# Editing a minibinder against a DUF1659 domain-containing protein

The target is a DUF1659 domain-containing protein from Alteribacter.

Target sequence: MKGGDHMPTTKNSRLSLIFRTGFDDEGMDVERVRNFQNVKTDAGNEGLAQAAAALASLQVHPLTRIERNNTYDLPGQ

Starting minibinder: LEEKVEAAVEYLLNANGIKEFKSMEERRKLYDILMRFAERVEELEAKGEEPEYDEELNKLVNELIDVIEELAAQ

The two are predicted to dock like this:
């Protein structure tokens, strides 16, 4: 049972960059989300975060957080 | 825009401890990817389209990750 037999694999990864674009009339943060589908599923979190930070730096709004969403295939089902 | 792209390239090189003299090829790769990304986002915004499903942007993001992981492996 070595070498990846029946191991879960990541089917898809989505990267989300969340920016603060301003404040509403009540003083609450207005956020914009930039999603990127189909990110390489074997990408490491550190490299992904560096990519996100670099991409975020190309526009003027502050980046407030980075999110990764993975979908997994479960084996034997 | 060029200034922001250059700063982003320097950020990525510094984050991975890359010595300046060894980085010319990677500098060009990163610059080209980031510049094209910024240009494509502007094109999509002008057309009123969302970047999330744009195949070129998805390819550029994945190319950027590949280069970053190559830097980390050095």
């Amino acid at each position: 049972m070595k070498g990846g037999d029946h191991m879960p694999t990541t089917k898809n990864s989505r990267l989300s960059l969340i920016f603060r674009t301003g404040f509403d009339d009540e003083g609450m943060d207005v956020e914009r989300v930039r999603n990127f589908q189909n990110v390489k599923t074997d990408a490491g979190n550190e490299g992904l975060a560096q990519a996100a930070a670099a991409l975020a730096s190309l526009q003027v709004h502050p980046l407030t957080r980075i999110e990764r969403n993975n979908t997994y295939d479960l084996p034997g089902q | 825009l060029e200034e922001k792209v250059e700063a982003a390239v320097e950020y990525l090189l510094n984050a991975n401890g890359i010595k300046e003299f060894k980085s010319m090829e990677e500098r060009r790769k990163l610059y080209d990817i980031l510049m094209r990304f910024a240009e494509r986002v502007e094109e999509l915004e002008a057309k009123g389209e969302e970047p999330e499903y744009d195949e070129e942007l998805n390819k550029l993001v994945n190319e950027l990750i590949d280069v970053i992981e190559e830097l980390a492996a050095q």

Nothing here was measured: every structure and every effect on binding is a model's prediction.

## Candidate 1: p.Asn14Arg/p.Pro51Leu/p.Val61Ile/p.Ile68Val

In the starting binder, Asn14 had no steady contact, and loop residue Pro51 only grazed target Arg34, Asn35 and Phe36. On helix 3, Val61 lay against target Phe36, and Ile68 against target Gln50 and Ala51.

Computed binding went up, and these edits entered the baseline. Leu51 packed against target Arg34 and Phe36, Ile61 reached target Leu55 as well as Phe36, and Val68 sat by target Gly47 and Gln50. The binder's Arg14 stayed unengaged. Fuller hydrophobic cover of target Phe36 plausibly helped, though no edit was tested alone.

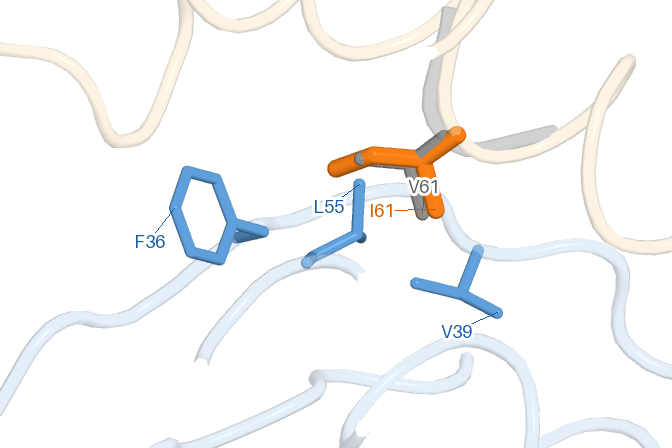
Binder p.Val61Ile beside target Phe36, Val39 and Leu55, with the old side chain gray, the new one orange and target residues blue. Dashes in these pictures mark polar contacts in a single prediction; some don't hold up in repeat predictions, and the text doesn't count them.

## Candidate 2: p.Ala72Met

Ala72, near the end of binder helix 3, had no steady partner. Computed binding was essentially unchanged, and the baseline stood. Met72 reached target Glu46 and Gly47, but this peripheral contact probably buried too little hydrophobic surface to matter.

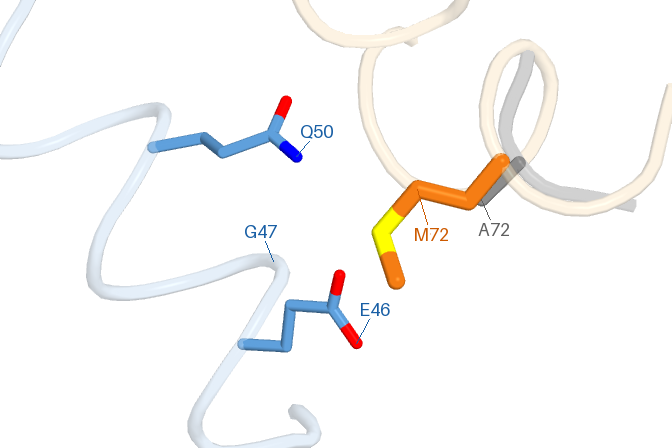
Binder p.Ala72Met with target Glu46, Gly47 and Gln50.

## Candidate 3: p.Leu1Arg/p.Tyr11Leu/p.Glu52Val/p.Tyr53Leu

Binder Leu1 brushed target Leu58, and Tyr11 rested on target Gln50 and Ala53. In the binder's loop, Glu52 lay along target Asn35 to Gln37, hydrogen-bonded to Gln37, including backbone to backbone, and formed a salt bridge with target Arg14. Binder Tyr53 also touched that glutamine.

The set was predicted to weaken binding and was dropped. Arg1 and Leu53 found no steady partners, Leu11 made only glancing contact, and Val52 kept some packing but none of the polar bonds. A looser grip on the target strand was one likely cost.

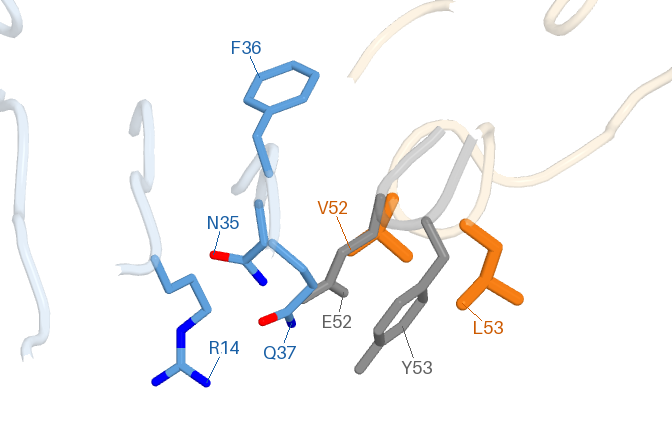
Binder p.Glu52Val/p.Tyr53Leu with target Arg14, Asn35, Phe36 and Gln37.

## Candidate 4: p.Tyr11His/p.Leu34Val/p.Phe37Met/p.Leu64Trp

All these binder residues met the helical part of the target: Tyr11 at Gln50 and Ala53, Leu34 at Leu58, Phe37 at Leu55 (plus strand residue Phe36), and Leu64 at Ala51 and Leu55.

The candidate was far less likely to bind, by the model, and was discarded. It could not be placed on the target reliably, leaving no contacts to interpret. Reshaping so much of the hydrophobic face at once may have spoiled the fit.

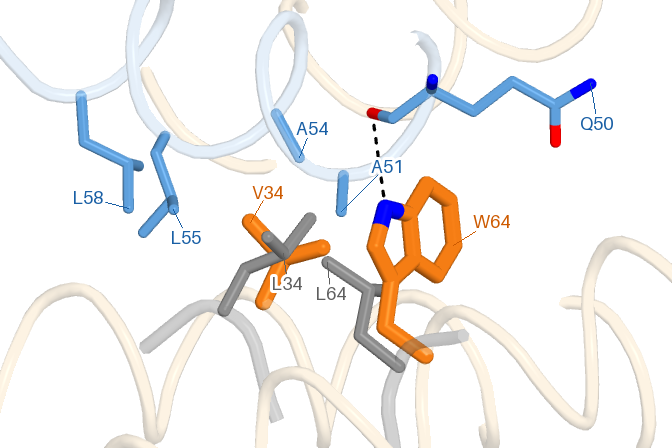
Binder p.Leu64Trp/p.Leu34Val with target Gln50, Ala51, Ala54, Leu55 and Leu58.

## Candidate 5: p.Tyr11Trp

Tyr11, on binder helix 1, lay over target Gln50 and Ala53. The edit was neither superior nor inferior by the score and was not kept. Trp11 covered the same residues, while binder Ala8 lost touch with target Ala54. The larger ring apparently did the same job.

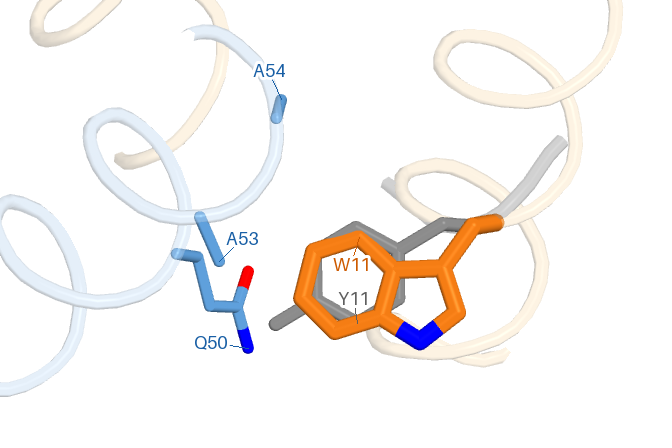
Binder p.Tyr11Trp with target Gln50, Ala53 and Ala54.

## Candidate 6: p.Ala38Gly/p.Glu45Phe/p.Leu51Ile/p.Ile61Thr

On binder helix 2, Ala38 skimmed target Leu58 and Glu45 formed a salt bridge with target Arg34. Binder Leu51 touched target Arg34 and Phe36, and Ile61 touched target Phe36 and Leu55.

This was expected to be a weaker binder, so the baseline held. Gly38 and Ile51 kept similar contacts, Phe45 met the arginine without a charge to pair with it, and Thr61 hardly reached its neighbours. Binder Glu52 also lost its salt bridge and its backbone bond to the target. A small polar residue in a hydrophobic patch, lost charge pairs and a helix-loosening glycine could each have contributed.

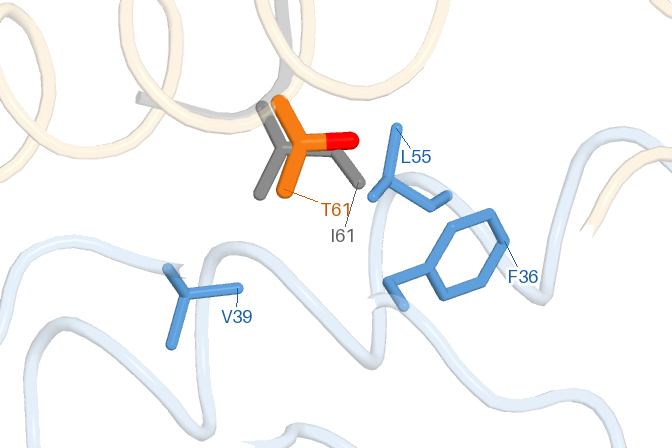
Binder p.Ile61Thr with target Phe36, Val39 and Leu55.

## Candidate 7: p.Ala8Pro/p.Asn16Asp/p.Glu52Met/p.Glu69Tyr

Binder Ala8 sat against target Ala54, and Asn16 hydrogen-bonded to target Gln50. Binder Glu52 held the target's Asn35 to Gln37 stretch and Arg14, while Glu69 bonded to the backbone of target Gly44.

Computed binding fell sharply, and none of the edits was retained. The binder shifted: Pro8 and Asp16 disengaged, and helix 1 lost further packing at Lys4, Tyr11 and Leu12. Met52 and Tyr69 still bonded to the target backbone. Proline cannot donate a helical backbone hydrogen bond, making Pro8 a reasonable but unproven suspect.

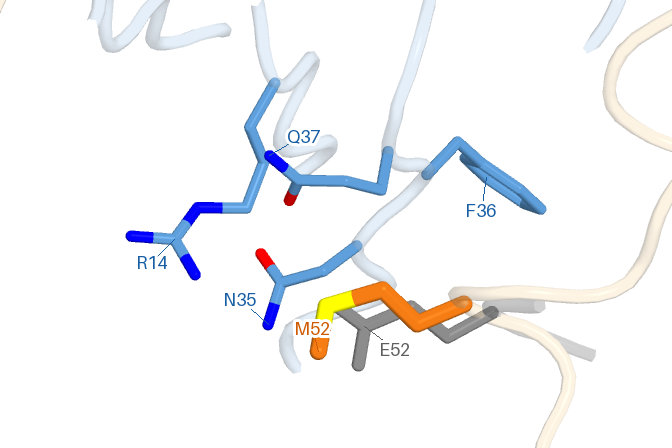
Binder p.Glu52Met with target Arg14, Asn35, Phe36 and Gln37.

## Candidate 8: p.Ala15Lys/p.Asn58Ala

Binder Ala15 just reached target Gln50. Asn58, on binder helix 3, hydrogen-bonded to the backbone of target Gln37 and Asn38.

The pair was predicted to strengthen binding and was carried into the baseline. Lys15 lay against target Gln50, and binder Leu57 gained contact with target Phe36. However, Ala58 gave up the hydrogen bonds, and binder Glu52 lost its salt bridge. The new packing, or alanine's preference for helices, may have outweighed those losses.

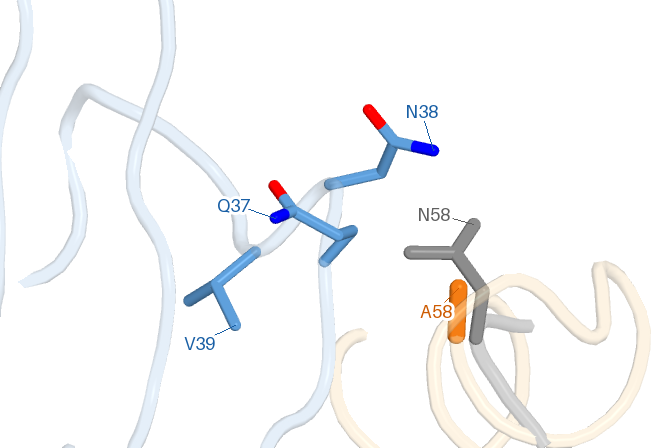
Binder p.Asn58Ala with target Gln37, Asn38 and Val39.

## Candidate 9: p.Leu1Met

In this baseline, the binder's N-terminal Leu1 had no steady target contact. The edited design was superior by the score and became the baseline. Met1 settled against target Leu58, alongside binder Lys4 and Leu34. Its longer, flexible side chain probably reached that hydrophobic surface more easily than branched leucine.

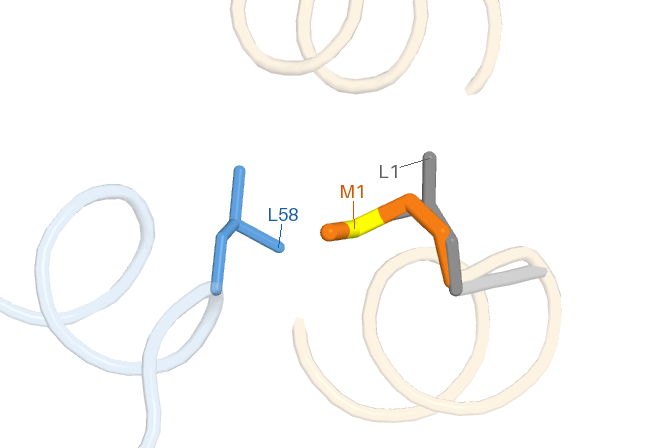
Binder p.Leu1Met with target Leu58.

## Candidate 10: p.Asp66Gly

Asp66, on binder helix 3, packed against target Lys40 and formed a salt bridge with it. Computed binding stayed about level, and the baseline kept the aspartate. Gly66 made no steady contact, so the charge pair seemed dispensable, perhaps because water competes well for such charges.

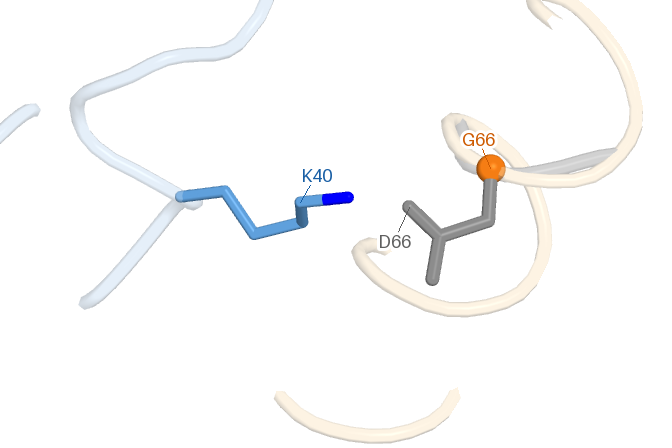
Binder p.Asp66Gly with target Lys40.

## Candidate 11: p.Phe37Met

Phe37, on binder helix 2, spanned target Phe36 and Leu55. Replacing it was predicted to weaken binding greatly, and the edit was rejected.

Met37 kept the leucine contact but lost target Phe36, and binder Met1, Lys4 and Ala8 came away from the target. New salt bridges from binder Glu50 and Glu52 to target Arg32 did not compensate. This lone edit suggested that the broad, rigid ring seated the binder in a way a flexible hydrophobic chain could not.

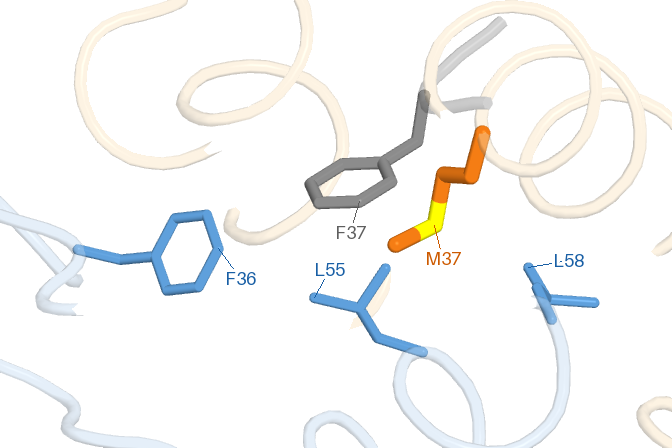
Binder p.Phe37Met with target Phe36, Leu55 and Leu58.

## Candidate 12: p.Tyr11Trp

This edit returned on the newer baseline, where binder Tyr11 touched only target Ala53. The candidate was about as likely to bind, by the model, and tyrosine stayed. Trp11 added contact with target Gln50, but with binder Lys15 and Leu12 already there, it may have been redundant.

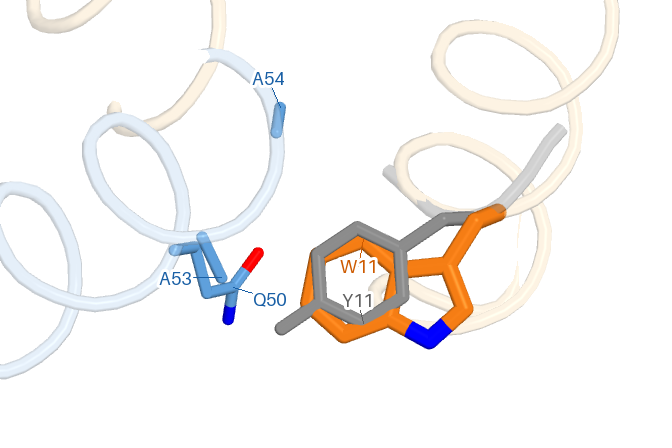
Binder p.Tyr11Trp with target Gln50, Ala53 and Ala54.

## Candidate 13: p.Ala58Asn/p.Asn62Gln

Binder Ala58 lightly touched target Gln37 and Asn38. One turn along, Asn62 bonded to the backbone of target Asn38 and Lys40 and packed against Val39 and Lys40.

The pair was inferior by the score and was set aside. Asn58 recovered its backbone bonds, but Gln62 kept only the bond to target Asn38. Glutamine's extra carbon may have misplaced the amide against this loop, although the return of Asn58 could also have been responsible.

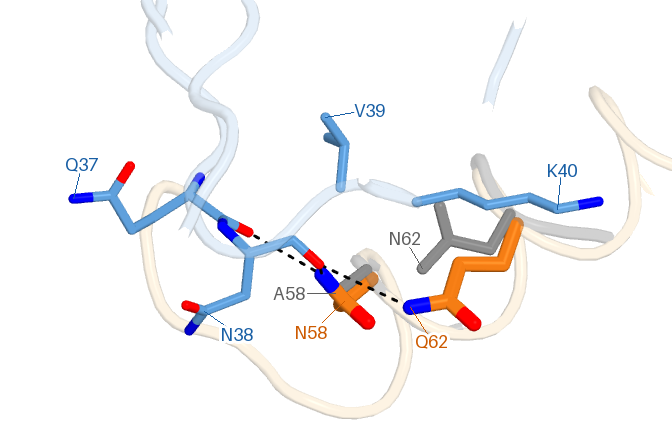
Binder p.Asn62Gln/p.Ala58Asn with target Gln37, Asn38, Val39 and Lys40.

## Candidate 14: p.Phe37Met/p.Glu45Asp/p.Glu52Leu/p.Val68Arg

Binder Phe37 bridged target Phe36 and Leu55, and Glu45 paired with target Arg34. Binder Glu52 touched target Asn35 and bonded to Gln37, while Val68 lay by target Gly47 and Gln50.

A much weaker binder was expected, and the baseline remained. Met37 again lost target Phe36, and Leu52 made no bonds to the strand. Asp45 paired with target Arg32 and Arg34, and Arg68 kept the valine's contacts. Since p.Phe37Met alone had caused a large predicted loss, the other edits could not be judged.

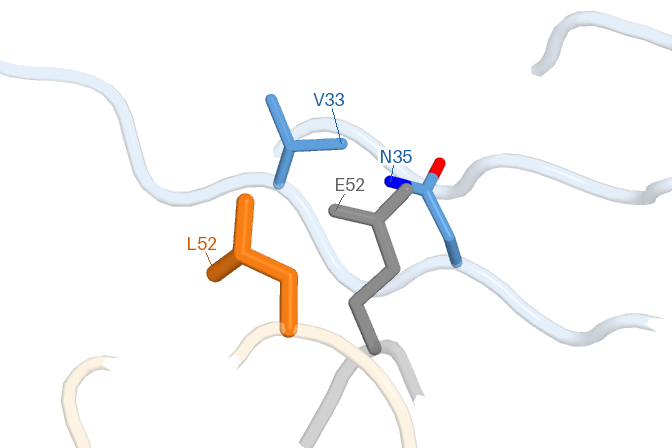
Binder p.Glu52Leu with target Val33 and Asn35, the old binder overlaid on the new pose.

## Candidate 15: p.Leu34Arg

Leu34, on binder helix 2, rested against target Leu58. Computed binding went down steeply, and the leucine was retained. Arg34 of the binder hydrogen-bonded to target Ser57 instead, the binder moved, and its Met1, Lys4 and Ala8 lost their contacts. A long charged side chain probably could not be accommodated in this hydrophobic cluster.

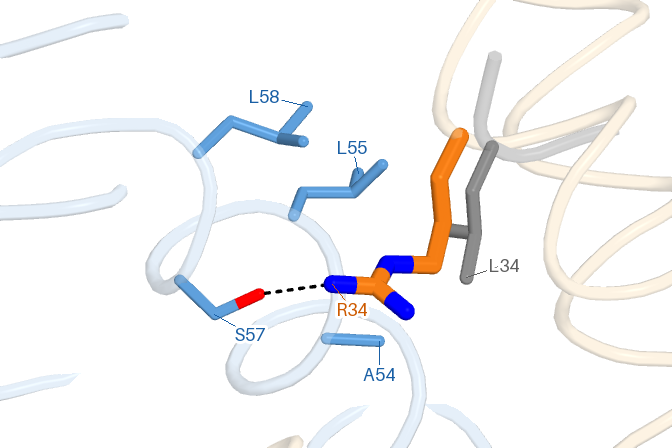
Binder p.Leu34Arg with target Ala54, Leu55, Ser57 and Leu58.

## Candidate 16: p.Lys15Ser/p.Val41Gln/p.Glu52Trp/p.Glu69Asn

Binder Lys15 lay against target Gln50, and Val41 had no steady partner. Binder Glu52 bonded to target Gln37, and Glu69 to the backbone of target Gly44.

The model made this candidate far less likely to bind, and it went no further. Gln41 gained a hydrogen bond to target Gln59, but Ser15 scarcely reached Gln50, Trp52 touched only target Asn35, and Asn69 disengaged. Losing several separate attachments together was the likely cause.

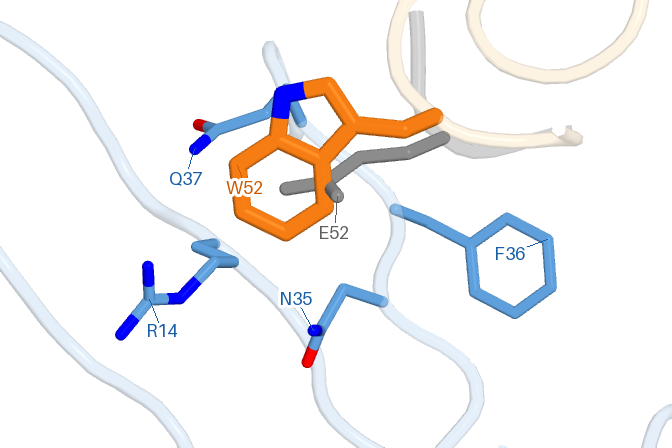
Binder p.Glu52Trp with target Arg14, Asn35, Phe36 and Gln37.

## Candidate 17: p.Leu12Trp/p.Phe37Met

Binder Leu12 packed against target Gln50 and Ala54, and Phe37 against target Phe36 and Leu55. The pair was far inferior by the score and was not adopted.

Trp12 stayed on target Ala54 and bonded to the backbone of Gln50, but Met37 once more lacked the Phe36 contact. The tryptophan did not rescue p.Phe37Met, and its own effect remained unclear.

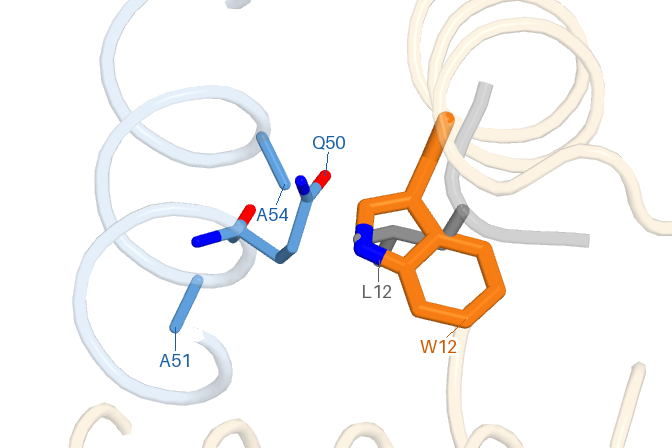
Binder p.Leu12Trp with target Gln50, Ala51 and Ala54.

## Candidate 18: p.Glu52Thr/p.Leu64Trp

Binder Glu52 lay along target Asn35 and Gln37, bonding to the latter, and Leu64 fitted against target Ala51 and Leu55. These edits were predicted to weaken binding severely and were discarded.

Thr52 preserved only the backbone-to-backbone bond and the Asn35 contact. Trp64 traded target Leu55 for Ala54, while binder Ala8, Tyr11 and Leu12 lost packing on the target helix. The bulky ring may have wedged helix 1 away, though it was never tested alone.

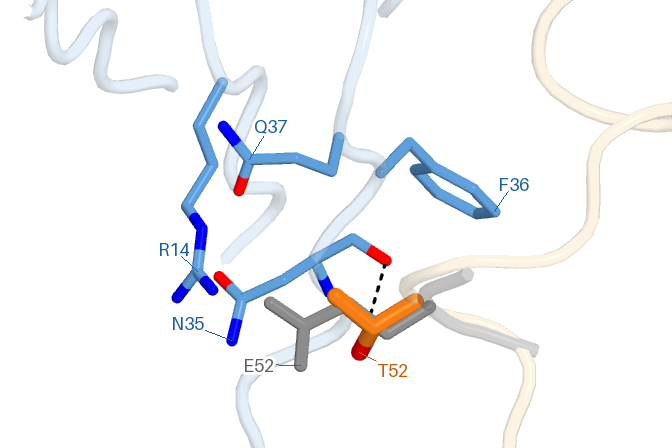
Binder p.Glu52Thr with target Arg14, Asn35, Phe36 and Gln37.

## The best design and what the target wants

Candidate 9 was the best overall and was expected to be a much stronger binder than the start, with a confidently modelled interface. It carried p.Leu1Met/p.Asn14Arg/p.Ala15Lys/p.Pro51Leu/p.Asn58Ala/p.Val61Ile/p.Ile68Val.

Final sequence: MEEKVEAAVEYLLRKNGIKEFKSMEERRKLYDILMRFAERVEELEAKGEELEYDEELAKLINELIDVVEELAAQ

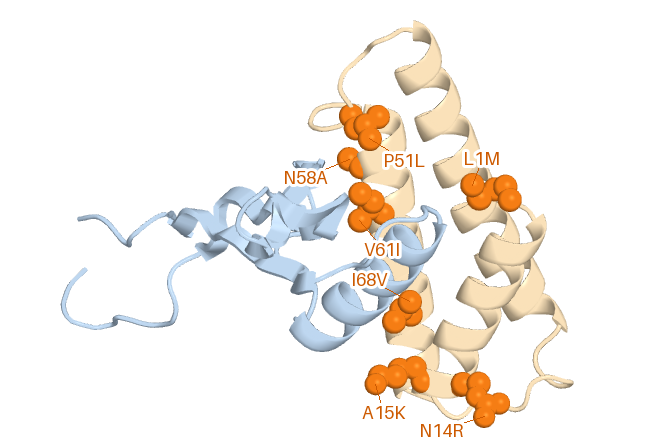
The final complex, with the target pale blue, the binder pale orange and side chains that differ from the start as orange spheres.

The predictions favor well-fitted hydrophobic cover of target Phe36, Leu55 and Leu58. Single edits gave the clearest evidence, supporting an aromatic ring at binder position 37, leucine at 34 and methionine at 1. Leu51, Ile61 and Leu64 of the binder complete that surface, though they were only changed in groups.

Around it, the predictions favor binder Glu52 against target Gln37, Asn62 against the backbone of target Asn38 and Lys40, and Lys15 with Ala58, again on evidence from combined edits. Binder position 11 accepted tyrosine or tryptophan, while the salt bridge at 66 and extra reach at 72 made little difference.

The changes to avoid, by the model, are methionine at binder position 37 and arginine at 34, and less certainly tryptophan at 64, a small polar residue at 61 and proline within helix 1. New polar bonds at the edges did not make up for disturbed hydrophobic packing.